# Antibody Fv edits at the interface with uroporphyrin-III C-methyltransferase

Target, uroporphyrin-III C-methyltransferase: MIQVKRIYDSVTEDDGYRVLIDRLWPRGFSKEDAKVDLWMKEIAPSTELRKWFHHDPDKWMEFQQRYKDELVNKKELIDQLLKLEKEKKVITLLFSAKDREKNQAMVLIEVLRDKV

Starting Fv, numbered sequentially along each chain: VH: QVQLVQSGAEVKKPGASVKVSCKASGYTFTDDDIHWVRQAPGQGLEWMGYIDPDDGYTNYHQNFKDRVTMTRDTSISTAYMELSRLRSDDTAVYYCARSEPDDEEQYPLDPWGQGTTVTVSS VL: DIVMSQSPSSLSASVGDRVTITCKSSQSLSVDPDEPDYLAWYQQKPGKSPKLLIYWADKRASGVPDRFSGSGSGTDFTLTISSLQPEDFATYYCQQLFMAYTFGQGTKLEIK

Structure prediction before any mutation:
Amino acid sequence: MIQVKRIYDSVTEDDGYRVLIDRLWPRGFSKEDAKVDLWMKEIAPSTELRKWFHHDPDKWMEFQQRYKDELVNKKELIDQLLKLEKEKKVITLLFSAKDREKNQAMVLIEVLRDKV
Amino acid sequence: QVQLVQSGAEVKKPGASVKVSCKASGYTFTDDDIHWVRQAPGQGLEWMGYIDPDDGYTNYHQNFKDRVTMTRDTSISTAYMELSRLRSDDTAVYYCARSEPDDEEQYPLDPWGQGTTVTVSS
Amino acid sequence: DIVMSQSPSSLSASVGDRVTITCKSSQSLSVDPDEPDYLAWYQQKPGKSPKLLIYWADKRASGVPDRFSGSGSGTDFTLTISSLQPEDFATYYCQQLFMAYTFGQGTKLEIK
């Protein structure tokens, strides 16, 4: 099972293995308090793509395609997430963005589900 | 002009609580985080936590999380920090400071309030 | 927490001197070559609140004189005052903006 969750939401046992997929660490969290099992920052959108998107809804469709294009070159990281799901049973992709629908985690989970 | 104006000095006894206010002006209060930082006499700066005034989300440093409460009143653009079960080593100047939200970059603290002296003595 | 260590703890200098203050973090503040290093410098004069000087290791805040500059990356950072002025005698703090925000212990700059 692969699920997504905003990192600022409460931690629960249902989260399973917690993977942060932001390039930046969530503001104000110590490493201990974040309860992140793996920080996979290299799977996040490139800095150039992230800053170009700037959470602009008008850019959402193009962002999705550009991030999918970046993920083509990150097969090892995708394979690692698929392996973690098999081993851990539940993994949660953590993101910081306030927009719960138009963020990189929604793109990544779509890509992962297409490969299962 | 962005400005943070804090409440006046407080004298407290051990075991009491103190609540410091920080009134913001010159920007949209709900757009930016308000941090709290304290400085004991002759000592350095200690980050206590922040509040996001938009939704009231708070993040407290481990050393304070069982005694500090940060709140806001958006109708008067004011943030509050309350510290309970005061000890003599809580004697410090308490500052509020603004930072921009972080999902693009991590921003510094600018500006700072003028500070509020809290003295805890038996 | 990321420990921020400043050096020296205090220093005496004359007007016109070049001054350097260092800040070392217990772990790297570099996220990526395309991202800034998340380190800030503040100036605090007696009885006053801190004032932002430098952010993202090397960016000068608005209204800060050109004689202030920041440099460094990863774990090692430097604040430089190229020609010390009378108003620059103060305590200087670094701060990491990467995780759970921590400050250095401060460097007191005194007149010689």
């Amino acid at each position: 099972m692969i699920q997504v969750k905003r990192i600022y939401d409460s931690v629960t046992e249902d989260d399973g293995y917690r993977v942060l997929i932001d390039r930046l660490w969530p503001r104000g969290f110590s490493k201990e308090d974040a309860k992140v099992d793996l920080w996979m920052k290299e799977i996040a959108p490139s800095t150039e793509l992230r800053k170009w998107f700037h959470h602009d809804p008008d850019k959402w469709m193009e962002f999705q395609q550009r991030y999918k294009d970046e993920l083509v070159n990150k097969k090892e990281l995708i394979d690692q997430l698929l392996k973690l799901e098999k081993e851990k049973k539940v993994i949660t992709l953590l993101f910081s963005a306030k927009d719960r629908e138009k963020n990189q985690a929604m793109v990544l989970i779509e890509v992962l589900r297409d490969k299962v | 002009q962005v400005q943070l104006v804090q409440s006046g000095a407080e004298v407290k006894k051990p075991g009491a609580s103190v609540k410091v206010s920080c009134k913001a002006s010159g920007y949209t209060f709900t757009d930016d985080d308000i941090h709290w930082v304290r400085q004991a006499p002759g000592q350095g700066l200690e980050w206590m936590g922040y509040i996001d005034p938009d939704d009231g989300y708070t993040n407290y440093h481990q050393n304070f999380k069982d005694r500090v409460t940060m709140t806001r009143d958006t109708s008067i653009s004011t943030a509050y920090m309350e510290l309970s079960r005061l000890r003599s080593d809580d004697t410090a100047v308490y500052y509020c400071a603004r930072s921009e939200p972080d999902d693009e970059e991590q921003y510094p603290l600018d500006p700072w309030g003028q500070g509020t002296t809290v003295t805890v003595s038996s | 927490d990321i420990v921020m260590s400043q050096s020296p703890s205090s220093l005496s200098a004359s007007v016109g001197d070049r001054v350097t203050i260092t800040c070392k973090s217990s772990q790297s503040l570099s996220v990526d070559p395309d991202e800034p290093d998340y380190l800030a410098w503040y100036q605090q004069k007696p009885g006053k609140s801190p004032k932002l000087l430098i952010y993202w290791a090397d960016k000068r805040a608005s209204g800060v004189p050109d004689r202030f500059s920041g440099s460094g990356s990863g774990t090692d950072f430097t604040l430089t005052i190229s020609s010390l002025q009378p108003e620059d005698f103060a305590t200087y703090y670094c701060q990491q903006l990467f995780m759970a925000y921590t400050f250095g212990q401060g460097t007191k700059l005194e007149i010689k």

All structures and binding effects are computed predictions, not measurements.

## VH loops and their VL neighbors

The first design carries VH E104H in CDR-H3, replacing a glutamate that forms a salt bridge with target Arg50 and hydrogen bonds with target His54 and His55. Against the starting Fv, predicted binding is a tie, so the start remains the current lead. The histidine hydrogen bonds to target Arg50 and His54 and lies against both, which may offset the lost charge pair.

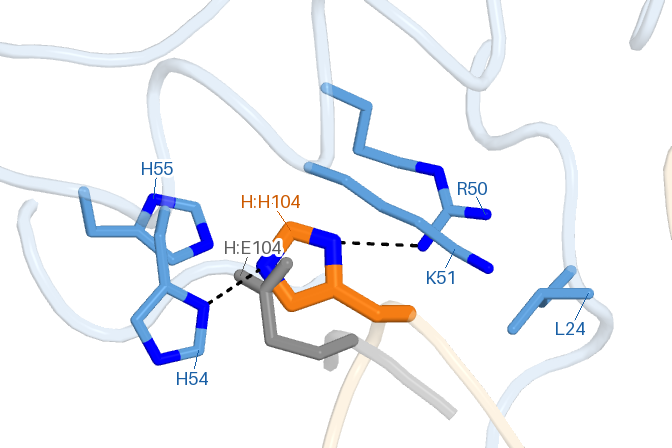
VH E104H, with the old side chain in gray, the new one in orange, and target residues including Arg50, His54 and His55 in blue. Here and below, any dashes link polar atoms that lie close in one sampled model; the text goes by what most predictions agree on, which may be fewer bonds.

VH N59D changes a CDR-H2 asparagine that rests on target Gly28 and hydrogen bonds to its backbone. This edit is predicted to weaken binding greatly and is dropped. The complex cannot be modelled with confidence, but aspartate lacks the amide's hydrogen bond donor, and its charge may sit poorly against the target backbone.

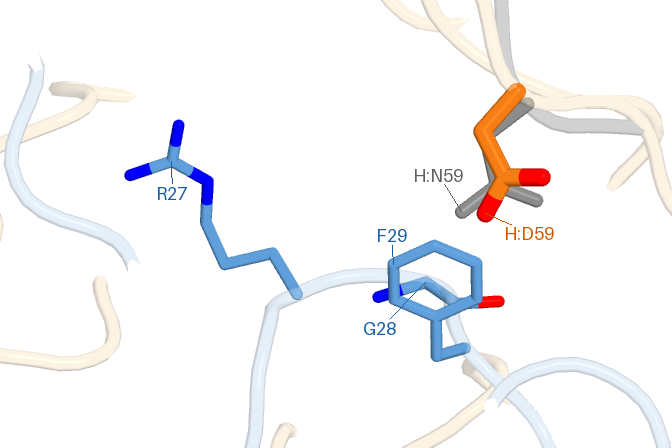
VH N59D with target Arg27, Gly28 and Phe29.

VH D52W + VH D102Y + VL V31E replaces aspartates paired with target Arg27, the first also with target Lys98, and a valine touching target Arg23 and Leu24. Applied to the current lead, these edits yield a far looser predicted binder. No reliable arrangement emerges. Exchanging complementary charges for bulky rings is a plausible cause, although the edits cannot be separated.

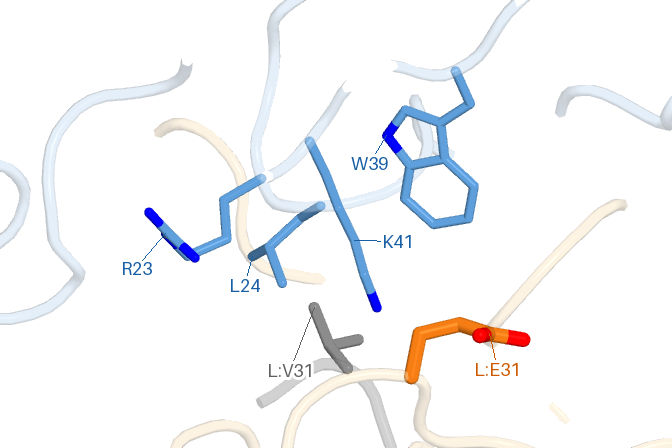
VL V31E with target Arg23, Leu24, Trp39 and Lys41.

VH D103V + VL D34V + VL M99D alters residues that respectively hydrogen bond to target His55, touch target Thr47 and lean on target Trp25. This design likely ranks far below the current lead as a binder. Its placement is also uncertain, so blame cannot be assigned, but valine has no polar group to offer a histidine, and aspartate is a poor substitute for methionine beside an indole ring.

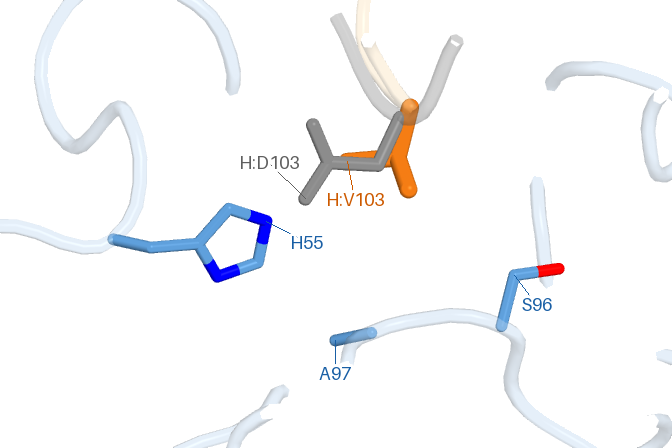
VH D103V with target His55, Ser96 and Ala97.

## CDR-H3 and its surroundings

VH E104D + VH Q106K shortens the acid facing target Arg50, His54 and His55 and replaces a glutamine bonded to the backbone of target Trp25. The modelled hold on the target tightens, and this design becomes the current lead. VH Asp104 retains the glutamate's interactions and also settles against target Arg50, while VH Lys106 keeps the backbone bond and adds contact with target Leu24. Extra packing with these polar bonds preserved may explain the gain, which could come from either edit.

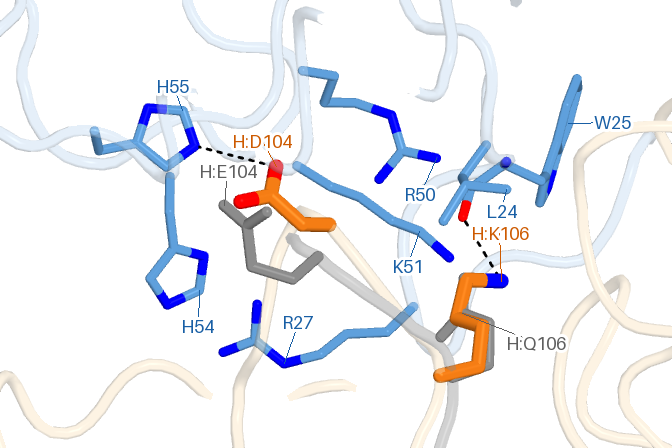
VH E104D + VH Q106K with target Leu24, Trp25, Arg50, His54 and His55.

VH D103Q + VL Y38A changes an aspartate that now pairs with target Arg27 and touches target Ser96, along with a tyrosine covering target Leu24. The predicted effect is strongly unfavorable for binding. The glutamine engages target His55 and Ala97 instead, the alanine makes no lasting contact, and VL Val31 loses target Arg23 and Leu24. Both the missing salt bridge and the thinner hydrophobic cover could contribute.

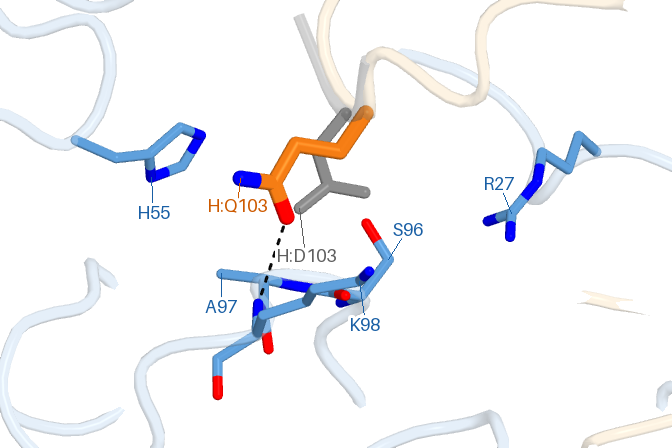
VH D103Q with target Arg27, His55, Ser96 and Ala97.

VH P101A replaces a proline that only grazes target Arg27. Against the current lead, the predicted advantage goes to the variant, which takes its place. The alanine is equally peripheral, but VH Asp103 now reaches target Ala97 and the backbone of target Lys98, and VH Lys106 lies against target Trp25. Removing the proline's constraint may let the loop settle better, even though VH Asp104 gives up its salt bridge to target Arg50.

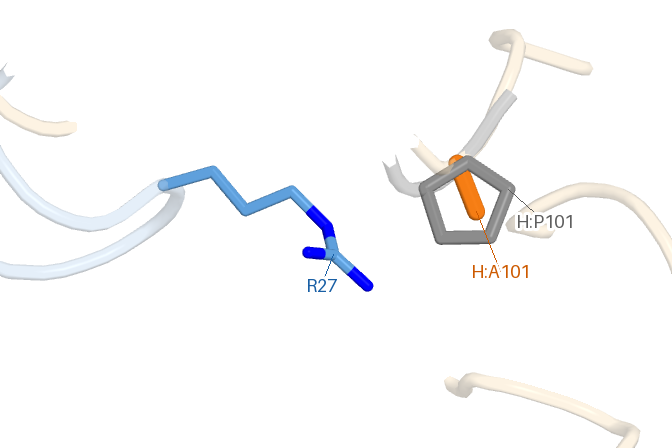
VH P101A with target Arg27.

## The VL loops and the wider interface

VL A100G removes the methyl group from a CDR-L3 residue whose backbone hydrogen bonds to that of target Phe29. The edit leaves predicted binding as it is and is not kept. Glycine makes the same bond, which suggests that the main chain does the work here.

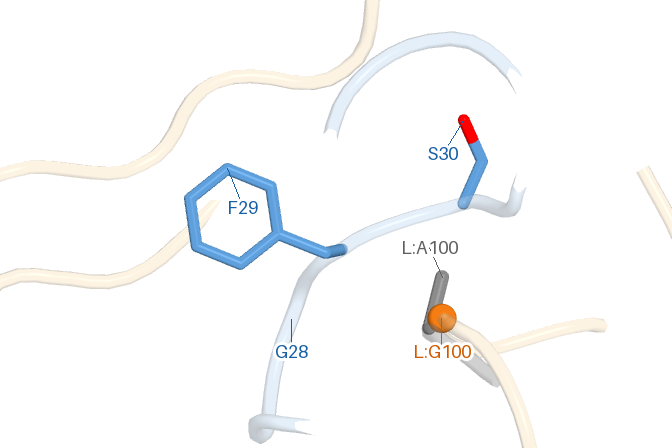
VL A100G with target Gly28, Phe29 and Ser30.

VL E35W replaces a CDR-L1 glutamate that touches target Arg23 and Leu24, hydrogen bonds to target Thr47 and forms a salt bridge with target Arg50. Applied to the current lead, it yields a looser predicted binder. Tryptophan preserves much of the packing and a bond to target Thr47, so the lost charge pair is the likely cost. Some CDR-H3 contacts also lapse, including the salt bridge from VH Glu105 to target Lys51.

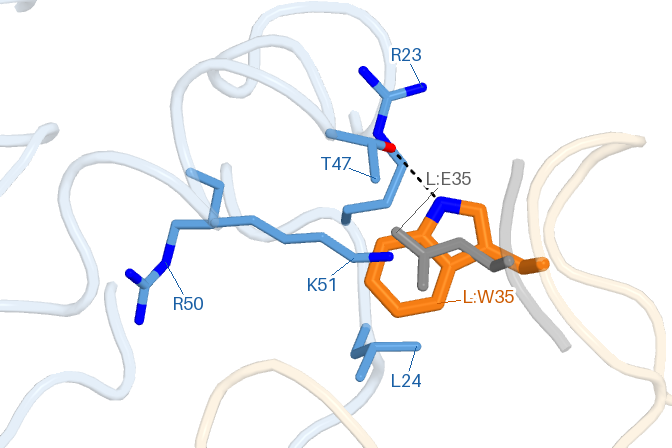
VL E35W with target Arg23, Leu24, Thr47 and Arg50.

In VH Y57W + VH D103L + VL D34Y, the outgoing residues respectively contact target Tyr8; target Arg27, Ala97 and Lys98; and target Thr47. The design is expected to rank far below the current lead as a binder. The new aromatic residues keep their predecessors' partners, and the tryptophan adds target Phe29. Leucine lies against target His55, Ser96 and Ala97 but forfeits the aspartate's salt bridge and hydrogen bond, a plausible though unisolated cause.

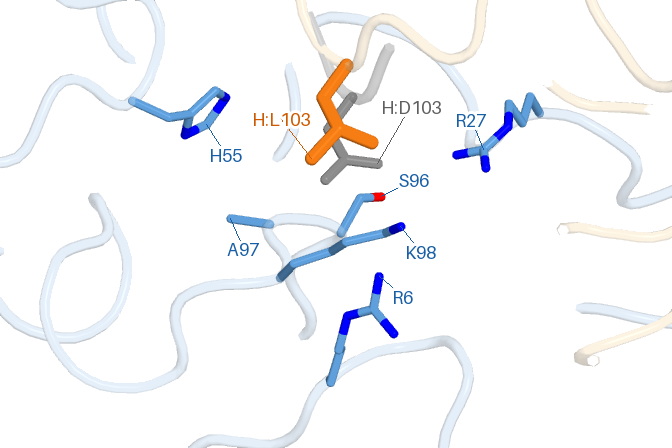
VH D103L with target Arg27, His55, Ser96, Ala97 and Lys98.

VL P36D + VL Y38L + VL M99E changes a proline with no regular target partner, the tyrosine on target Leu24, and a methionine against target Trp25 and Trp39. The computed hold on the target loosens sharply. VL Asp36 and VL Glu99 form salt bridges with target Lys51 and Lys31 respectively, while VL Leu38 does not stay in contact. The new charge pairs apparently fail to repay the lost nonpolar packing.

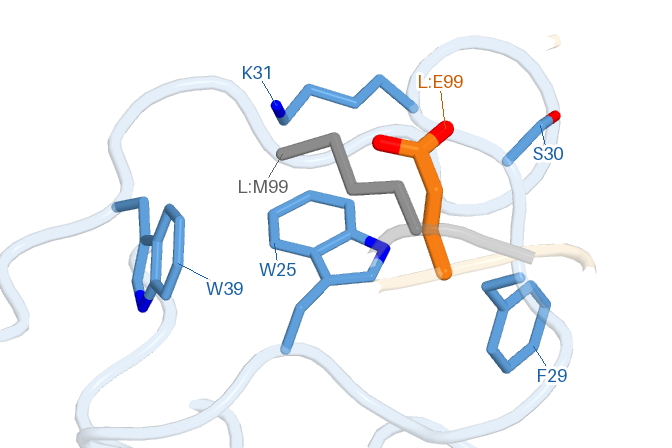
VL M99E with target Trp25, Lys31 and Trp39.

VL V31T + VL Y101L edits a valine that touches target Arg23 and Leu24 and bonds through its backbone to target Lys41, plus a tyrosine resting on target Gly28. The predicted effect on binding is neutral, and the current lead stands. Threonine keeps the backbone bond, adds one to the main chain of target Arg23 and meets target Trp39, whereas leucine only brushes target Gly28. The changes may cancel, or each may matter little.

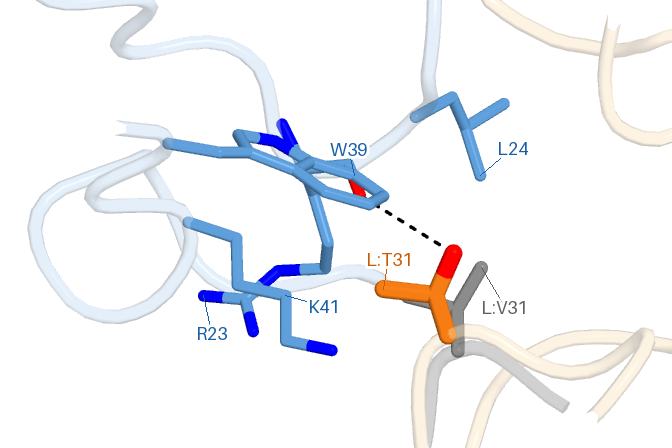
VL V31T with target Arg23, Leu24, Trp39 and Lys41.

VL Y38F removes the hydroxyl from the ring on target Leu24. Against the current lead, predicted binding is level, and the tyrosine stays. Phenylalanine maintains the contact that alanine and leucine both lost, suggesting that the aromatic ring is the useful part.

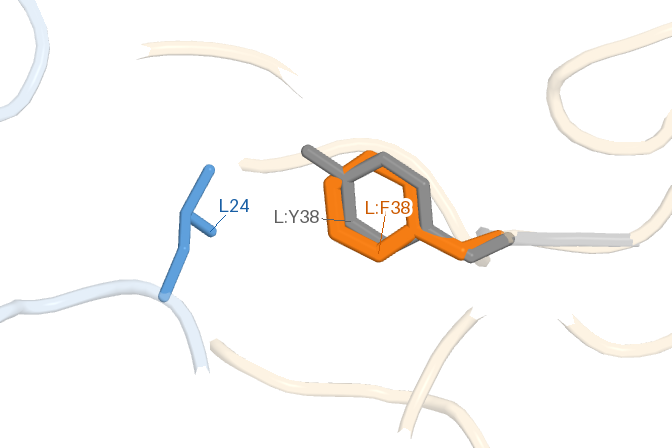
VL Y38F with target Leu24.

## CDR-H2 and the CDR3 loops

VH Y57F + VL A100G trims the tyrosine against target Tyr8 and the alanine bonded to the backbone of target Phe29. The pair leaves modelled binding essentially unchanged and is not adopted. Both contacts persist, so the hydroxyl and methyl groups seem dispensable. Framework residue VH Lys65 loses its salt bridge to target Asp33 without evident cost.

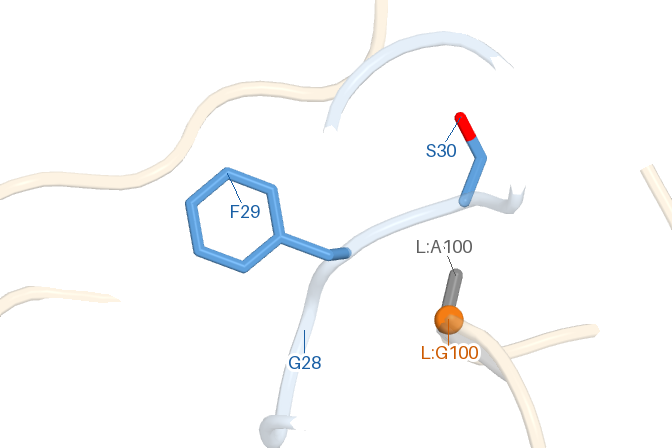
VL A100G with target Gly28, Phe29 and Ser30.

VH Y57F + VH L109F + VL L97I combines the same edit beside target Tyr8 with changes to two leucines that have no stable target contact. Applied to the current lead, it yields a tighter predicted binder and is carried forward. VH Phe57 now touches target Phe29 as well, and VH Asn59 trades packing on target Gly28 for target Phe29 while gaining a hydrogen bond to target Asp33. VH Phe109 and VL Ile97 remain off the target. Because VH Y57F brought no gain in its earlier pairing, they may help by repositioning the loops, but no edit can be credited alone.

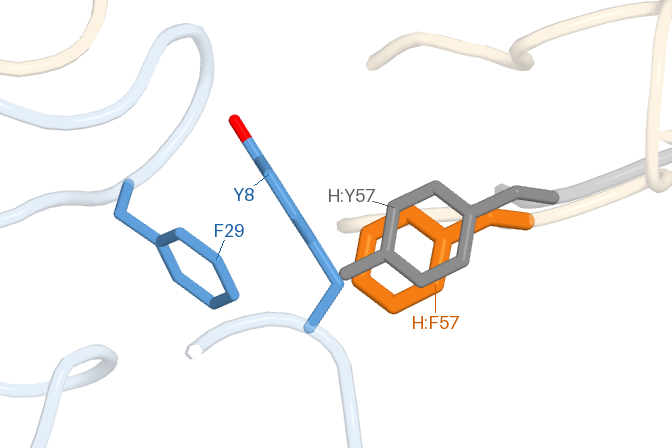
VH Y57F with target Tyr8 and Phe29.

## The interface as a whole

The best design carries VH Y57F + VH P101A + VH E104D + VH Q106K + VH L109F + VL L97I and is predicted to bind far better than the start.

Final Fv: VH: QVQLVQSGAEVKKPGASVKVSCKASGYTFTDDDIHWVRQAPGQGLEWMGYIDPDDGFTNYHQNFKDRVTMTRDTSISTAYMELSRLRSDDTAVYYCARSEADDDEKYPFDPWGQGTTVTVSS VL: DIVMSQSPSSLSASVGDRVTITCKSSQSLSVDPDEPDYLAWYQQKPGKSPKLLIYWADKRASGVPDRFSGSGSGTDFTLTISSLQPEDFATYYCQQIFMAYTFGQGTKLEIK

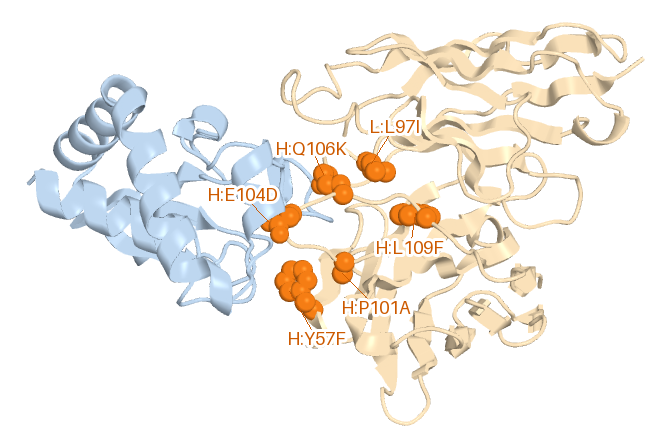
The final complex, with the target in pale blue, the binder in pale orange and side chains that differ from the start as orange spheres.

The predictions favor acids facing this target's basic residues: VH Asp33, Asp52 and Asp103 around target Arg27, VH Asp52 and Asp54 at target Lys98, VH Glu105 at target Lys51, VL Asp32 at target Arg23, and VL Glu35 at target Arg50. Only the last is tested alone. They also favor nonpolar cover for target Leu24, Trp25 and Trp39, supplied by an aromatic ring at VL 38, VL Phe98 and VL Met99, with another ring at VH 57 for target Tyr8.

Along the backbone of target Gly28 and Phe29, the preferred partners are a neutral amide at VH 59 and the main chain of a small residue at VL 100. In CDR-H3, the predictions favor alanine over proline at VH 101, and VH Asp104 together with VH Lys106. They argue against aspartate at VH 59 and tryptophan at VL 35 and, from combined edits only, against acids at VL 99, losing the ring at VL 38, or removing the acids around target Arg27.